The target is the bacterial ribosomal N-acetyltransferase YdaF: MTEADCMAYINRCQREDVEGSLICCATTQQIVGVANLSQIFYGPFQNAYLGYYAGVDFAGKGLMTEGIRLVIDHAFKKLRLHRVEANIQTGNTASINLVKRLNFTKEGFSERYLKVNGKWRDHERWALTVENWDMTL

The starting binder is a nanobody, numbered sequentially along its chain: QVQLVESGGGLVQAGGSLRLSCVVSGSIGSINVMGWYRQAPGKQRELVAAIVNGRILFYVDSVKGRFTISKDNAKKTVYLQMNSLKPEDTADYFCNLLQMGPGKFTVWGQGTQVTVSS

Predicted starting complex, target first:
């Protein structure tokens, strides 16, 4: 029995420091969400910021998690990054659980980090390094 | 309550051009994906192009350089400009909206037929 009916594909944006991806269900070809790697920075940091939004999806199917796993794989294998960072608004339990399932580490808390809907919102910092990705995948 | 109405399909000779329109009725949030899909007879529906949050453009390889997706916020319309059309572009073309964030939903249009004659 296969679990791999969801496929993400990566479509590079026109900017060199940003790469966007559509996450699609492989069997229906419908878009289930989007992910972005932004502020892609090399040199001694070799980091990108991960952002994602899920649409209405097949609850309990893990399509978004599978898609983000492909984005992370691309970040480490093709872009040759060292670290991927997600800053998640506190209380966004679904997004926090997603990065937990992908073995991200919570590094800290950022008070009033981003303006969302007119207010500065607290965020949690979650990160994954290539060393930890290789050991857990 | 949100509806999508496609138009602009028709019969065109190979090498020709068409512009498809998808008019959105109703209120939508800013975090969304609007896309064009197509389905040829006997084939599965496939993604053709998408626009994320009205800004980020995606295309499948078979249409890159020939098709352009765009949005007019004032008219609440998403366009697919199709140039250098080939017989293999013949299909029913469907507009889709994936609304993300709070109150998420998905909606499909009824489709518009494109026929490219050799």
């Amino acid at each position: 029995m296969t679990e791999a009916d969801c496929m993400a594909y990566i479509n590079r944006c026109q900017r060199e420091d940003v790469e966007g991806s559509l996450i699609c269900c492989a069997t229906t070809q419908q878009i289930v969400g989007v992910a972005n790697l932004s502020q892609i920075f090399y040199g001694p940091f070799q980091n990108a910021y991960l952002g994602y939004y899920a649409g209405v999806d097949f609850a309990g199917k893990g399509l978004m998690t599978e898609g983000i796993r492909l984005v992370i794989d691309h970040a480490f294998k093709k872009l040759r990054l060292h670290r991927v960072e997600a800053n998640i608004q506190t209380g966004n339990t679904a997004s926090i659980n997603l990065v937990k399932r992908l073995n991200f580490t919570k590094e800290g808390f950022s008070e009033r980090y981003l303006k969302v809907n007119g207010k500065w919102r607290d965020h949690e910092r979650w990160a994954l390094t290539v060393e930890n990705w290789d050991m857990t995948l | 309550q949100v509806q999508l109405v496609e138009s602009g399909g028709g019969l065109v000779q190979a090498g020709g051009s068409l512009r498809l329109s998808c008019v959105v009725s109703g209120s939508i949030g800013s975090i969304n994906v609007m896309g064009w899909y197509r389905q040829a007879p006997g084939k599965q529906r496939e993604l053709v192009a998408a626009i994320v949050n009205g800004r980020i453009l995606f295309y499948v390889d078979s249409v890159k350089g020939r098709f352009t997706i765009s949005k007019d916020n004032a008219k609440k319309t998403v366009y697919l400009q199709m140039n250098s059309l080939k017989p293999e572009d013949t299909a029913d073309y469907f507009c889709n909206l994936l609304q993300m964030g709070p109150g998420k939903f998905t909606v499909w249009g009824q489709g518009t037929q494109v026929t490219v004659s050799s």

All structures and outcomes here are computed predictions, and none comes from an experiment.

The first design makes two mutations in the binder's CDR2, Val52Ile and Ile56His. Val52 packs on the target's Val34, and Ile56 on its Cys13. Now, when it comes to this pair, predicted binding gets much worse, and the starting binder remains the current lead. No reliable pose emerges. Extra bulk at 52 or a polar ring at 56 could be responsible, but the two cannot be separated.

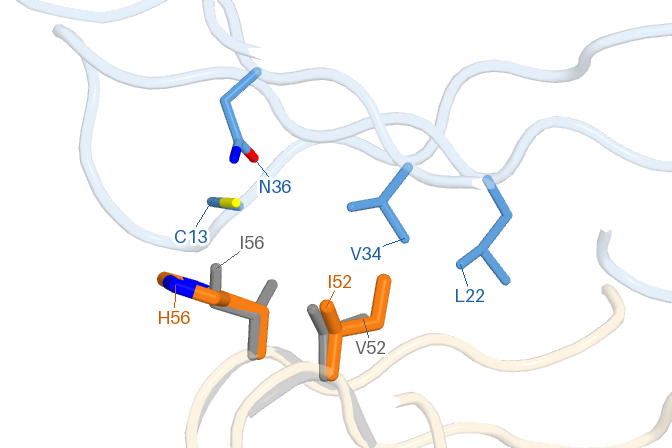
Val52Ile and Ile56His laid onto the lead's pose near target Cys13 and Val34, with old side chains gray, new ones orange and target residues blue. Throughout, dashed lines are the polar contacts of just the one model drawn; the text counts only contacts that most of the models share.

The next design combines Ser30Asp in CDR1 with Phe58Leu in CDR2. Ser30 has no stable contact, while Phe58 lies against the target's Asn11, Gly20, Ser21 and Leu22. In this model, the pair appears to leave the binder far worse at binding, with no dependable placement on the target. Losing the broad aromatic ring is the likelier cause, although the added charge may contribute.

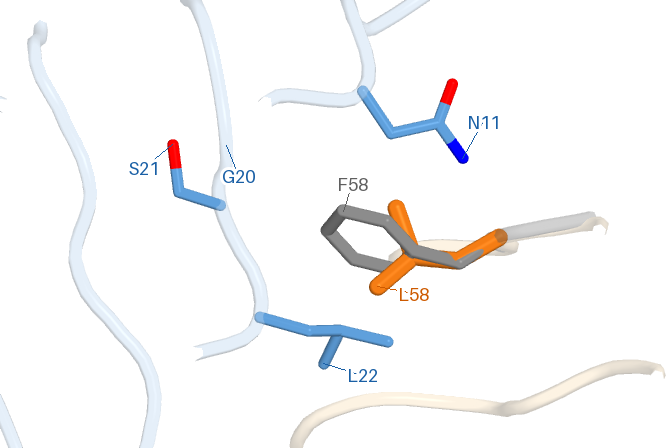
Phe58Leu laid onto the lead's pose beside target Asn11, Gly20, Ser21 and Leu22.

Ile31Leu and Val33Thr both fall in CDR1. The binder's Ile31 packs on target Tyr53, and Val33 grazes target Ile31 and Val34. What is modeled here is a pair of conservative mutations, and it appears to impair binding severely. The complex is left unresolved. Either moving the branch point at 31 or putting a hydroxyl among nonpolar neighbors at 33 might spoil the fit.

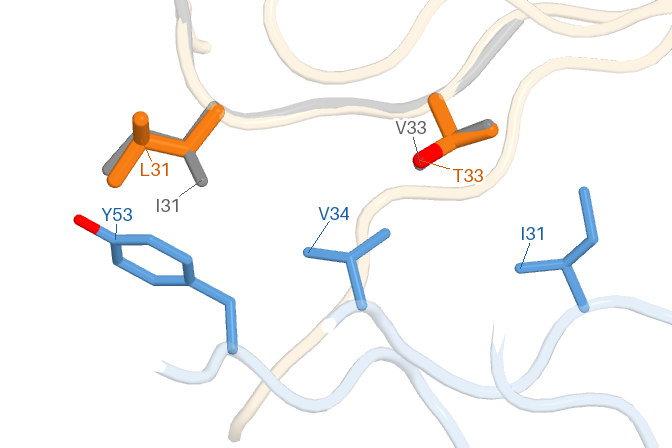
Ile31Leu and Val33Thr laid onto the lead's pose near target Ile31, Val34 and Tyr53.

Ala50Arg and Leu57Gly change CDR2 residues with only light contacts, Ala50 with target Leu22 and Ile31, and Leu57 with target Asn11. The predicted outcome is a large loss of binding, without a trustworthy pose. A long, charged arginine may not fit where alanine sits, and glycine may loosen the backbone next to Phe58.

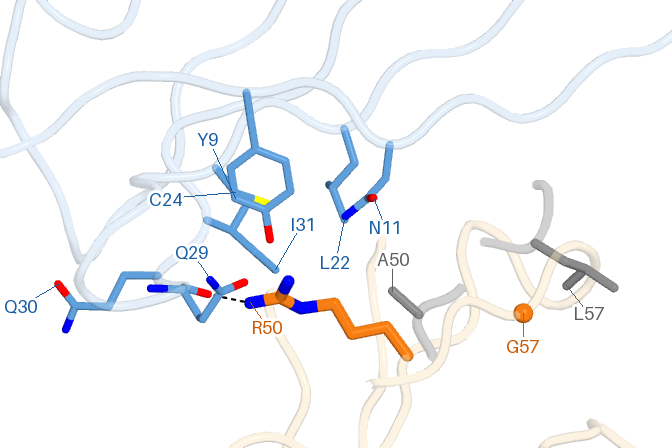
Ala50Arg and Leu57Gly with target residues including Asn11, Leu22 and Ile31.

Phe58Leu now appears alone, replacing the ring that covers target Asn11 and Gly20 through Leu22. The computed affinity trails that of the current lead by a wide margin, and the binder finds no settled position. This mutation is therefore enough to account for the earlier result with Ser30Asp. Leucine is hydrophobic too, so the patch probably needs the size and flat face of a ring.

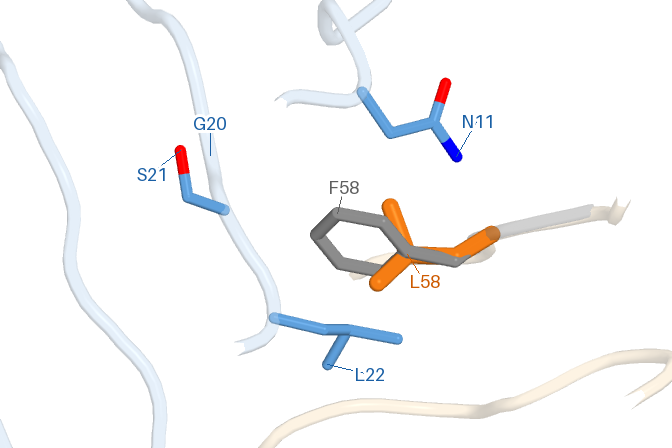
Phe58Leu superimposed on the lead's pose, with target Asn11, Gly20, Ser21 and Leu22.

Ile31Ala shortens the CDR1 side chain that rests on target Tyr53. When it comes to this single mutation, predicted binding gets much worse, and no credible complex forms. A methyl group presumably cannot supply the nonpolar surface that isoleucine offers the tyrosine ring.

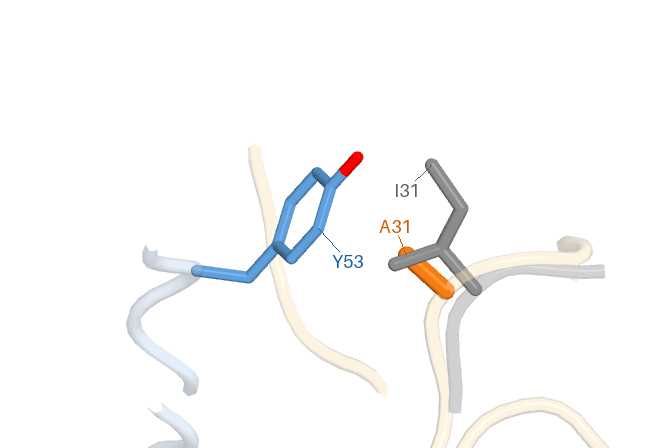
Ile31Ala laid onto the lead's pose next to target Tyr53.

Phe58Tyr adds a hydroxyl to the ring that sits on target Asn11, Gly20, Ser21 and Leu22. In this model, it appears to leave the binder about as good at binding as before, and the lead is unchanged. Tyr58 packs on target Tyr9 and Leu22, giving up the other contacts, while the binder's Lys104 gains a hydrogen bond to the backbone of target Ala54. Set beside leucine, this suggests that an aromatic ring is what matters, with no net benefit from the hydroxyl.

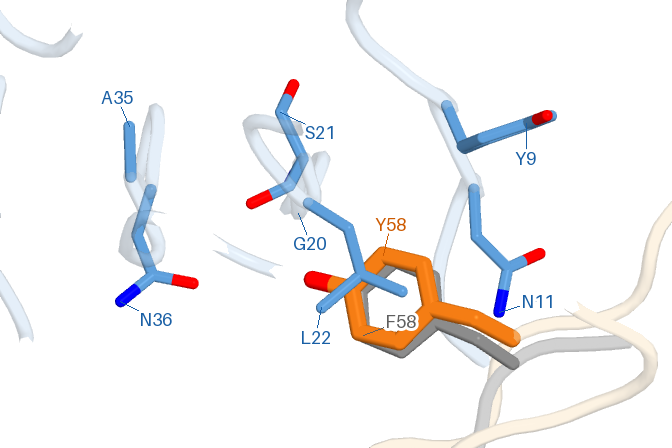
Phe58Tyr with target residues including Tyr9, Asn11, Gly20, Ser21 and Leu22.

Phe105Leu alters a CDR3 residue that only brushes target Val56. What is modeled is a swap of ring for branched chain, and it appears to impair binding sharply, leaving the pose uncertain. So light a contact does not explain the result. Phe105 may instead support the shape of CDR3.

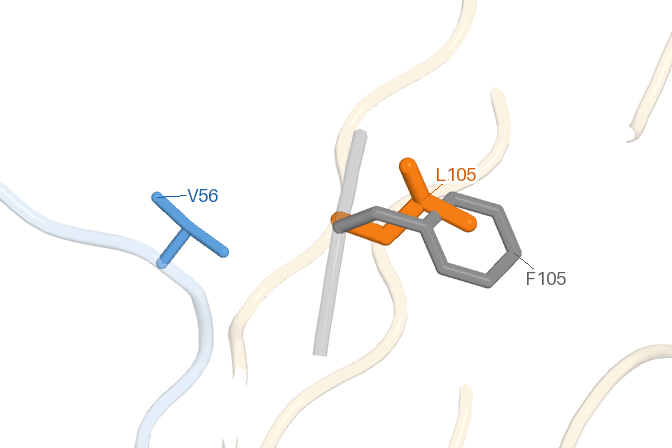
Phe105Leu laid onto the lead's pose near target Val56.

Another design pairs Ile31Asn with Phe58Leu, changing the residues that meet target Tyr53 and the patch around target Leu22. The predicted outcome is a heavy loss of binding, with no reliable structure for the complex. Since Phe58Leu does this by itself, little can be learned about asparagine at 31.

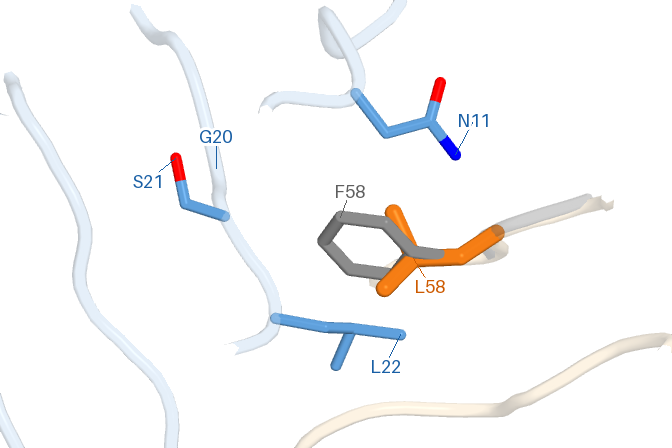
Phe58Leu placed on the lead's pose among target Asn11, Gly20, Ser21 and Leu22.

Ile31Lys and Ile56Tyr replace the isoleucines that touch target Tyr53 and Cys13, respectively. The modeled affinity falls far short of the current lead's, and the binder has no convincing placement. Lysine brings charge to a nonpolar contact and tyrosine brings a rigid ring beside Cys13, and either could be the cause.

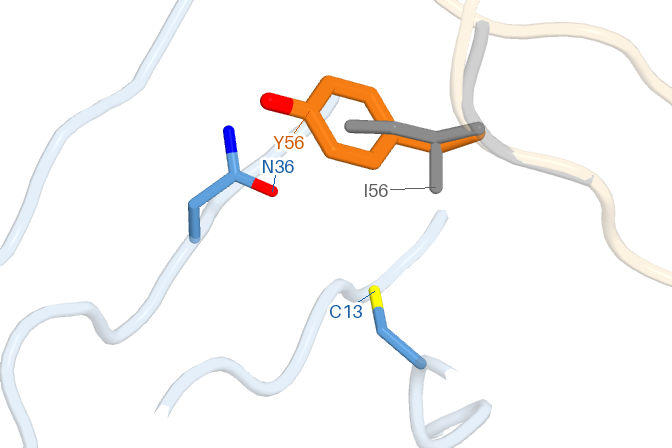
Ile56Tyr laid onto the lead's pose near target Cys13 and Asn36.

Ile56Tyr returns with Thr106Phe. Ile56 packs on target Cys13, and Thr106, in CDR3, skims target Val56. Now, when it comes to these two aromatic mutations, predicted binding gets much worse, again without a dependable pose. Tyrosine at 56 is common to this design and the previous one, which casts suspicion on it without isolating it.

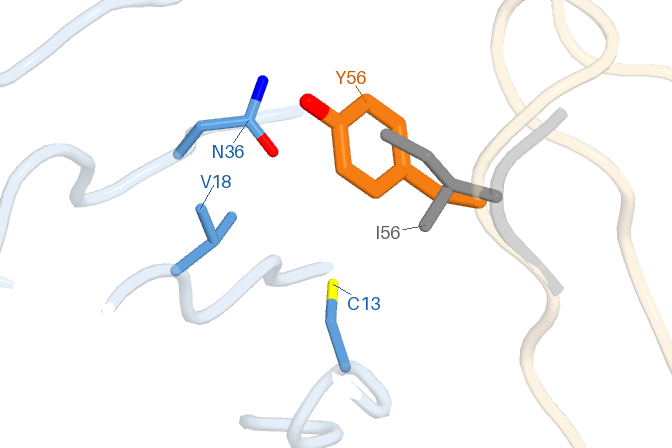
Ile56Tyr laid onto the lead's pose near target Cys13, Val18 and Asn36.

Ile31Ser and Ile56Leu revisit the contacts with target Tyr53 and Cys13. In this model, they appear to leave the binder far worse at binding, and its position is unresolved. Serine is small, like the alanine already tried at 31, so lost packing on Tyr53 could be explanation enough. The effect of leucine at 56 stays unknown.

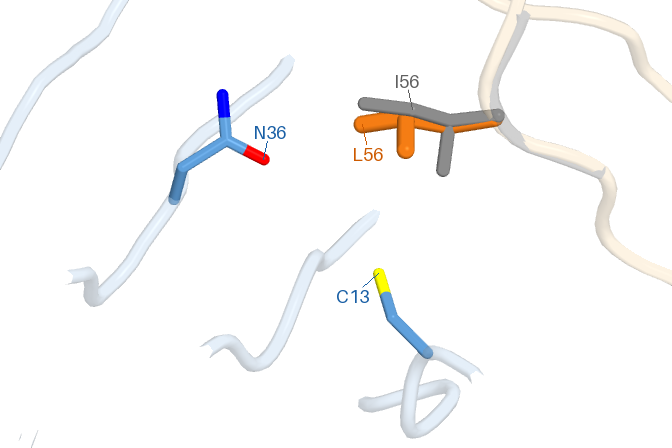
Ile56Leu laid onto the lead's pose beside target Cys13 and Asn36.

Leu57Thr and Phe58Tyr change neighbors in CDR2, one lightly touching target Asn11 and the other covering it along with Gly20 through Leu22. Modeled together, they appear to impair binding greatly, and no firm pose results. Phe58Tyr alone is roughly neutral, which points to Leu57Thr or to the combination. Threonine branches close to the backbone and might disturb how this segment lies.

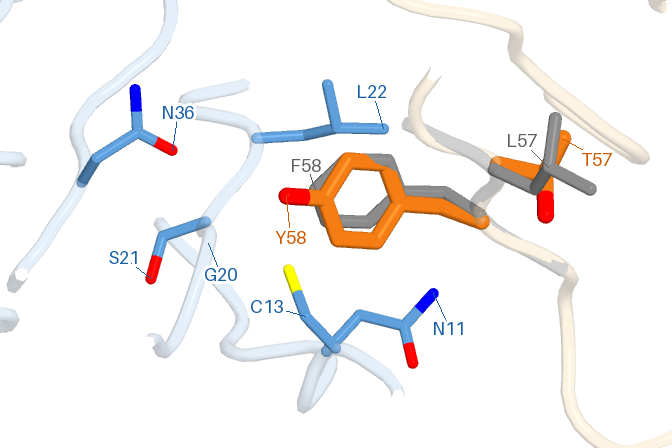
Leu57Thr and Phe58Tyr laid onto the lead's pose near target Asn11, Gly20, Ser21 and Leu22.

Tyr59Phe removes a hydroxyl from a CDR2 residue with no lasting target contact. The predicted outcome is a gain in binding, and this design becomes the current lead. Phe59 makes no steady contact either, but the binder's Lys104 gains a hydrogen bond to the backbone of target Ala54. That bond also appears with Phe58Tyr, which brings no gain, so the contacts do not fully explain the improvement. An indirect effect on how the binder sits is plausible.

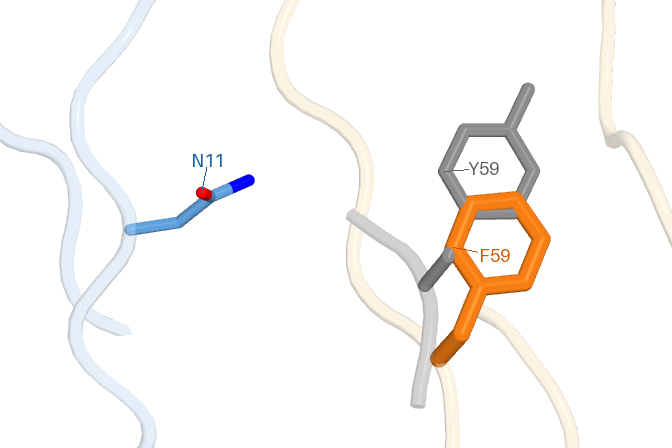
Tyr59Phe with target Asn11.

On the Tyr59Phe background, Lys104Phe replaces the CDR3 residue that hydrogen-bonds to the backbone of target Ala54 and packs on target Val56. The computed affinity is far below that of the current lead, and no pose can be trusted. Lysine offers a flexible nonpolar stem ending in a hydrogen-bond donor. Phenylalanine has neither the donor nor the flexibility, which probably accounts for the loss.

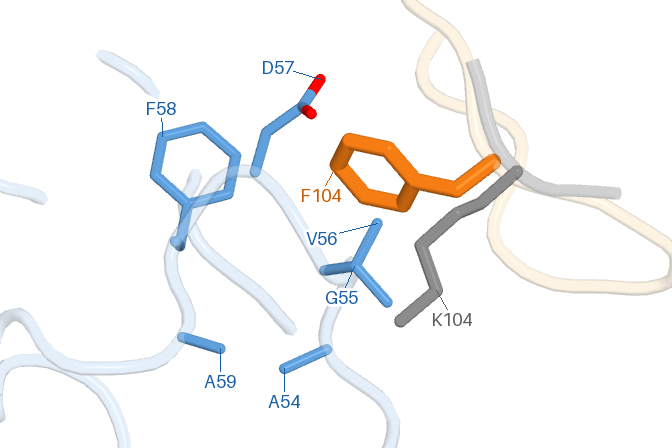
Lys104Phe with target residues including Ala54, Gly55 and Val56.

Leu57Phe and Leu98Phe introduce rings in CDR2 and CDR3. In the current lead, the backbone of Leu57 hydrogen-bonds to target Asn11, and Leu98 packs on target Ile31 and Gly55. When it comes to this pair, predicted binding gets much worse, with no well-defined complex. Crowding at 98 is one possible reason, but the ring at 57 cannot be ruled out.

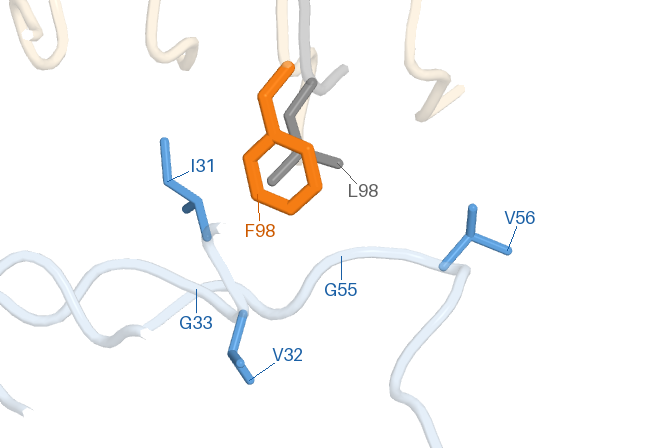
Leu98Phe with target residues including Ile31, Gly33, Gly55 and Val56.

Ile56Met and Leu98Asn change the CDR2 residue on target Cys13 and the CDR3 residue on target Ile31 and Gly55. In this model, they appear to leave the binder better at binding, and both join Tyr59Phe in the current lead. Met56 keeps Cys13 and also reaches target Asn11 and Gly20, while Asn98 only grazes target Ile31. Elsewhere, the binder's Val33, Val60 and Met100 gain packing on target Ile31, Tyr9 and Gly55, respectively, and its Tyr37 loses a hydrogen bond to the backbone of target Ile31. Flexible methionine may follow the surface more closely, and asparagine may let the binder settle differently, but neither can be credited alone.

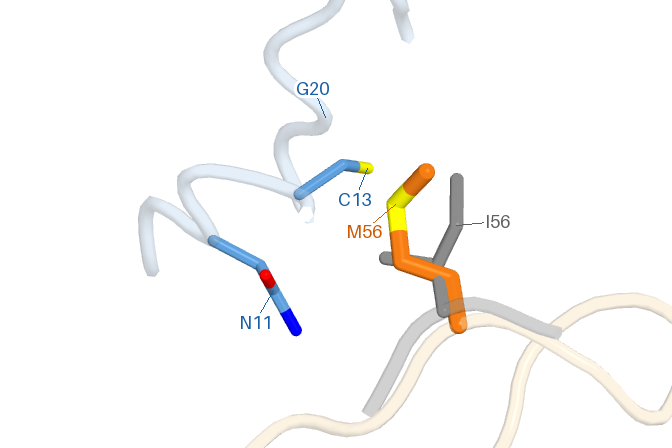
Ile56Met with target Asn11, Cys13 and Gly20.

Val52Gly and Leu57Met are made on this lead, where Val52 packs on target Val34 and the backbone of Leu57 bonds to target Asn11. The modeled pair appears to leave binding essentially unaffected, and it is not carried forward. Gly52 has no stable contact. Met57 forms a backbone-to-backbone hydrogen bond with target Gln14, and the binder's Gly101 forms one with target Ala54. Meanwhile, the binder's Val33 loses its packing on target Ile31, and its Leu47 and Phe58 lose theirs on target Tyr9. The new bonds may roughly offset the lost packing.

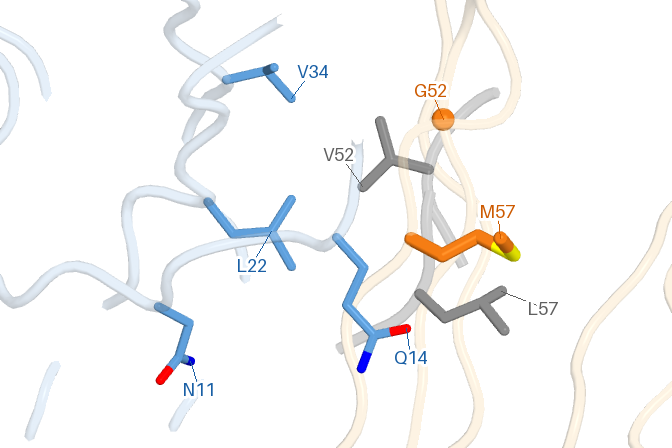
Val52Gly and Leu57Met with target Asn11, Gln14, Leu22 and Val34.

The best design overall carries Ile56Met, Tyr59Phe and Leu98Asn. It is predicted to bind far better than the starting nanobody, although its modeled interface is only moderately certain.

Its sequence is: QVQLVESGGGLVQAGGSLRLSCVVSGSIGSINVMGWYRQAPGKQRELVAAIVNGRMLFFVDSVKGRFTISKDNAKKTVYLQMNSLKPEDTADYFCNLNQMGPGKFTVWGQGTQVTVSS

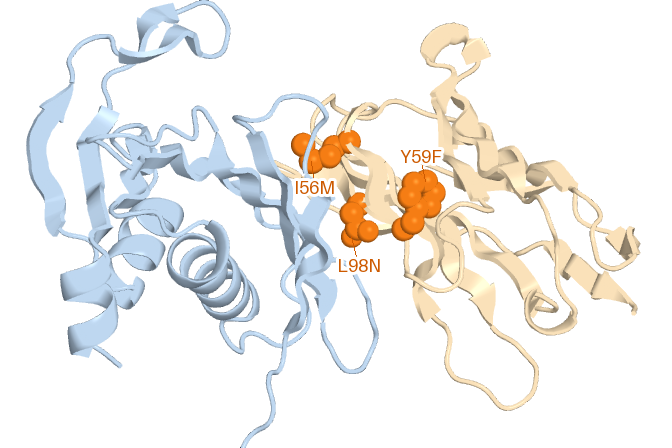
The whole final complex, with the target pale blue, the binder pale orange and the side chains that differ from the start as orange spheres.

The predictions favor a binder that covers two regions of YdaF. On the strands bearing target Tyr9 to Asn11 and Gly20 to Leu22, they favor an aromatic ring at binder position 58, with phenylalanine and tyrosine about equal. Beside it, flexible Met56 spans target Asn11, Cys13 and Gly20, and the backbone of Leu57 bonds to target Asn11. On the target's Tyr53 to Val56, they favor a sizeable nonpolar residue at binder position 31 and a long hydrogen-bond donor at 104. In the best design, Ile31 and Met100 pack on target Tyr53, and Lys104 bonds to the backbone of target Ala54 and Gly55.

The binder's framework adds packing from Leu47 and Val60 on target Tyr9, and hydrogen bonds from Tyr37 and Leu47 to target Gln29. Phenylalanine is favored at binder positions 59 and 105 despite little or no direct contact. Position 98 accepts a polar asparagine, at least alongside Met56, and the Val52 contact seems dispensable when Met57 is present.

The clearest mutations to avoid are Phe58Leu, Ile31Ala, Lys104Phe and Phe105Leu, each predicted to cause a large loss by itself. Rings at 56 or 98, arginine at 50, and glycine, threonine or phenylalanine at 57 are also suspect, though they appear only in combination with other mutations.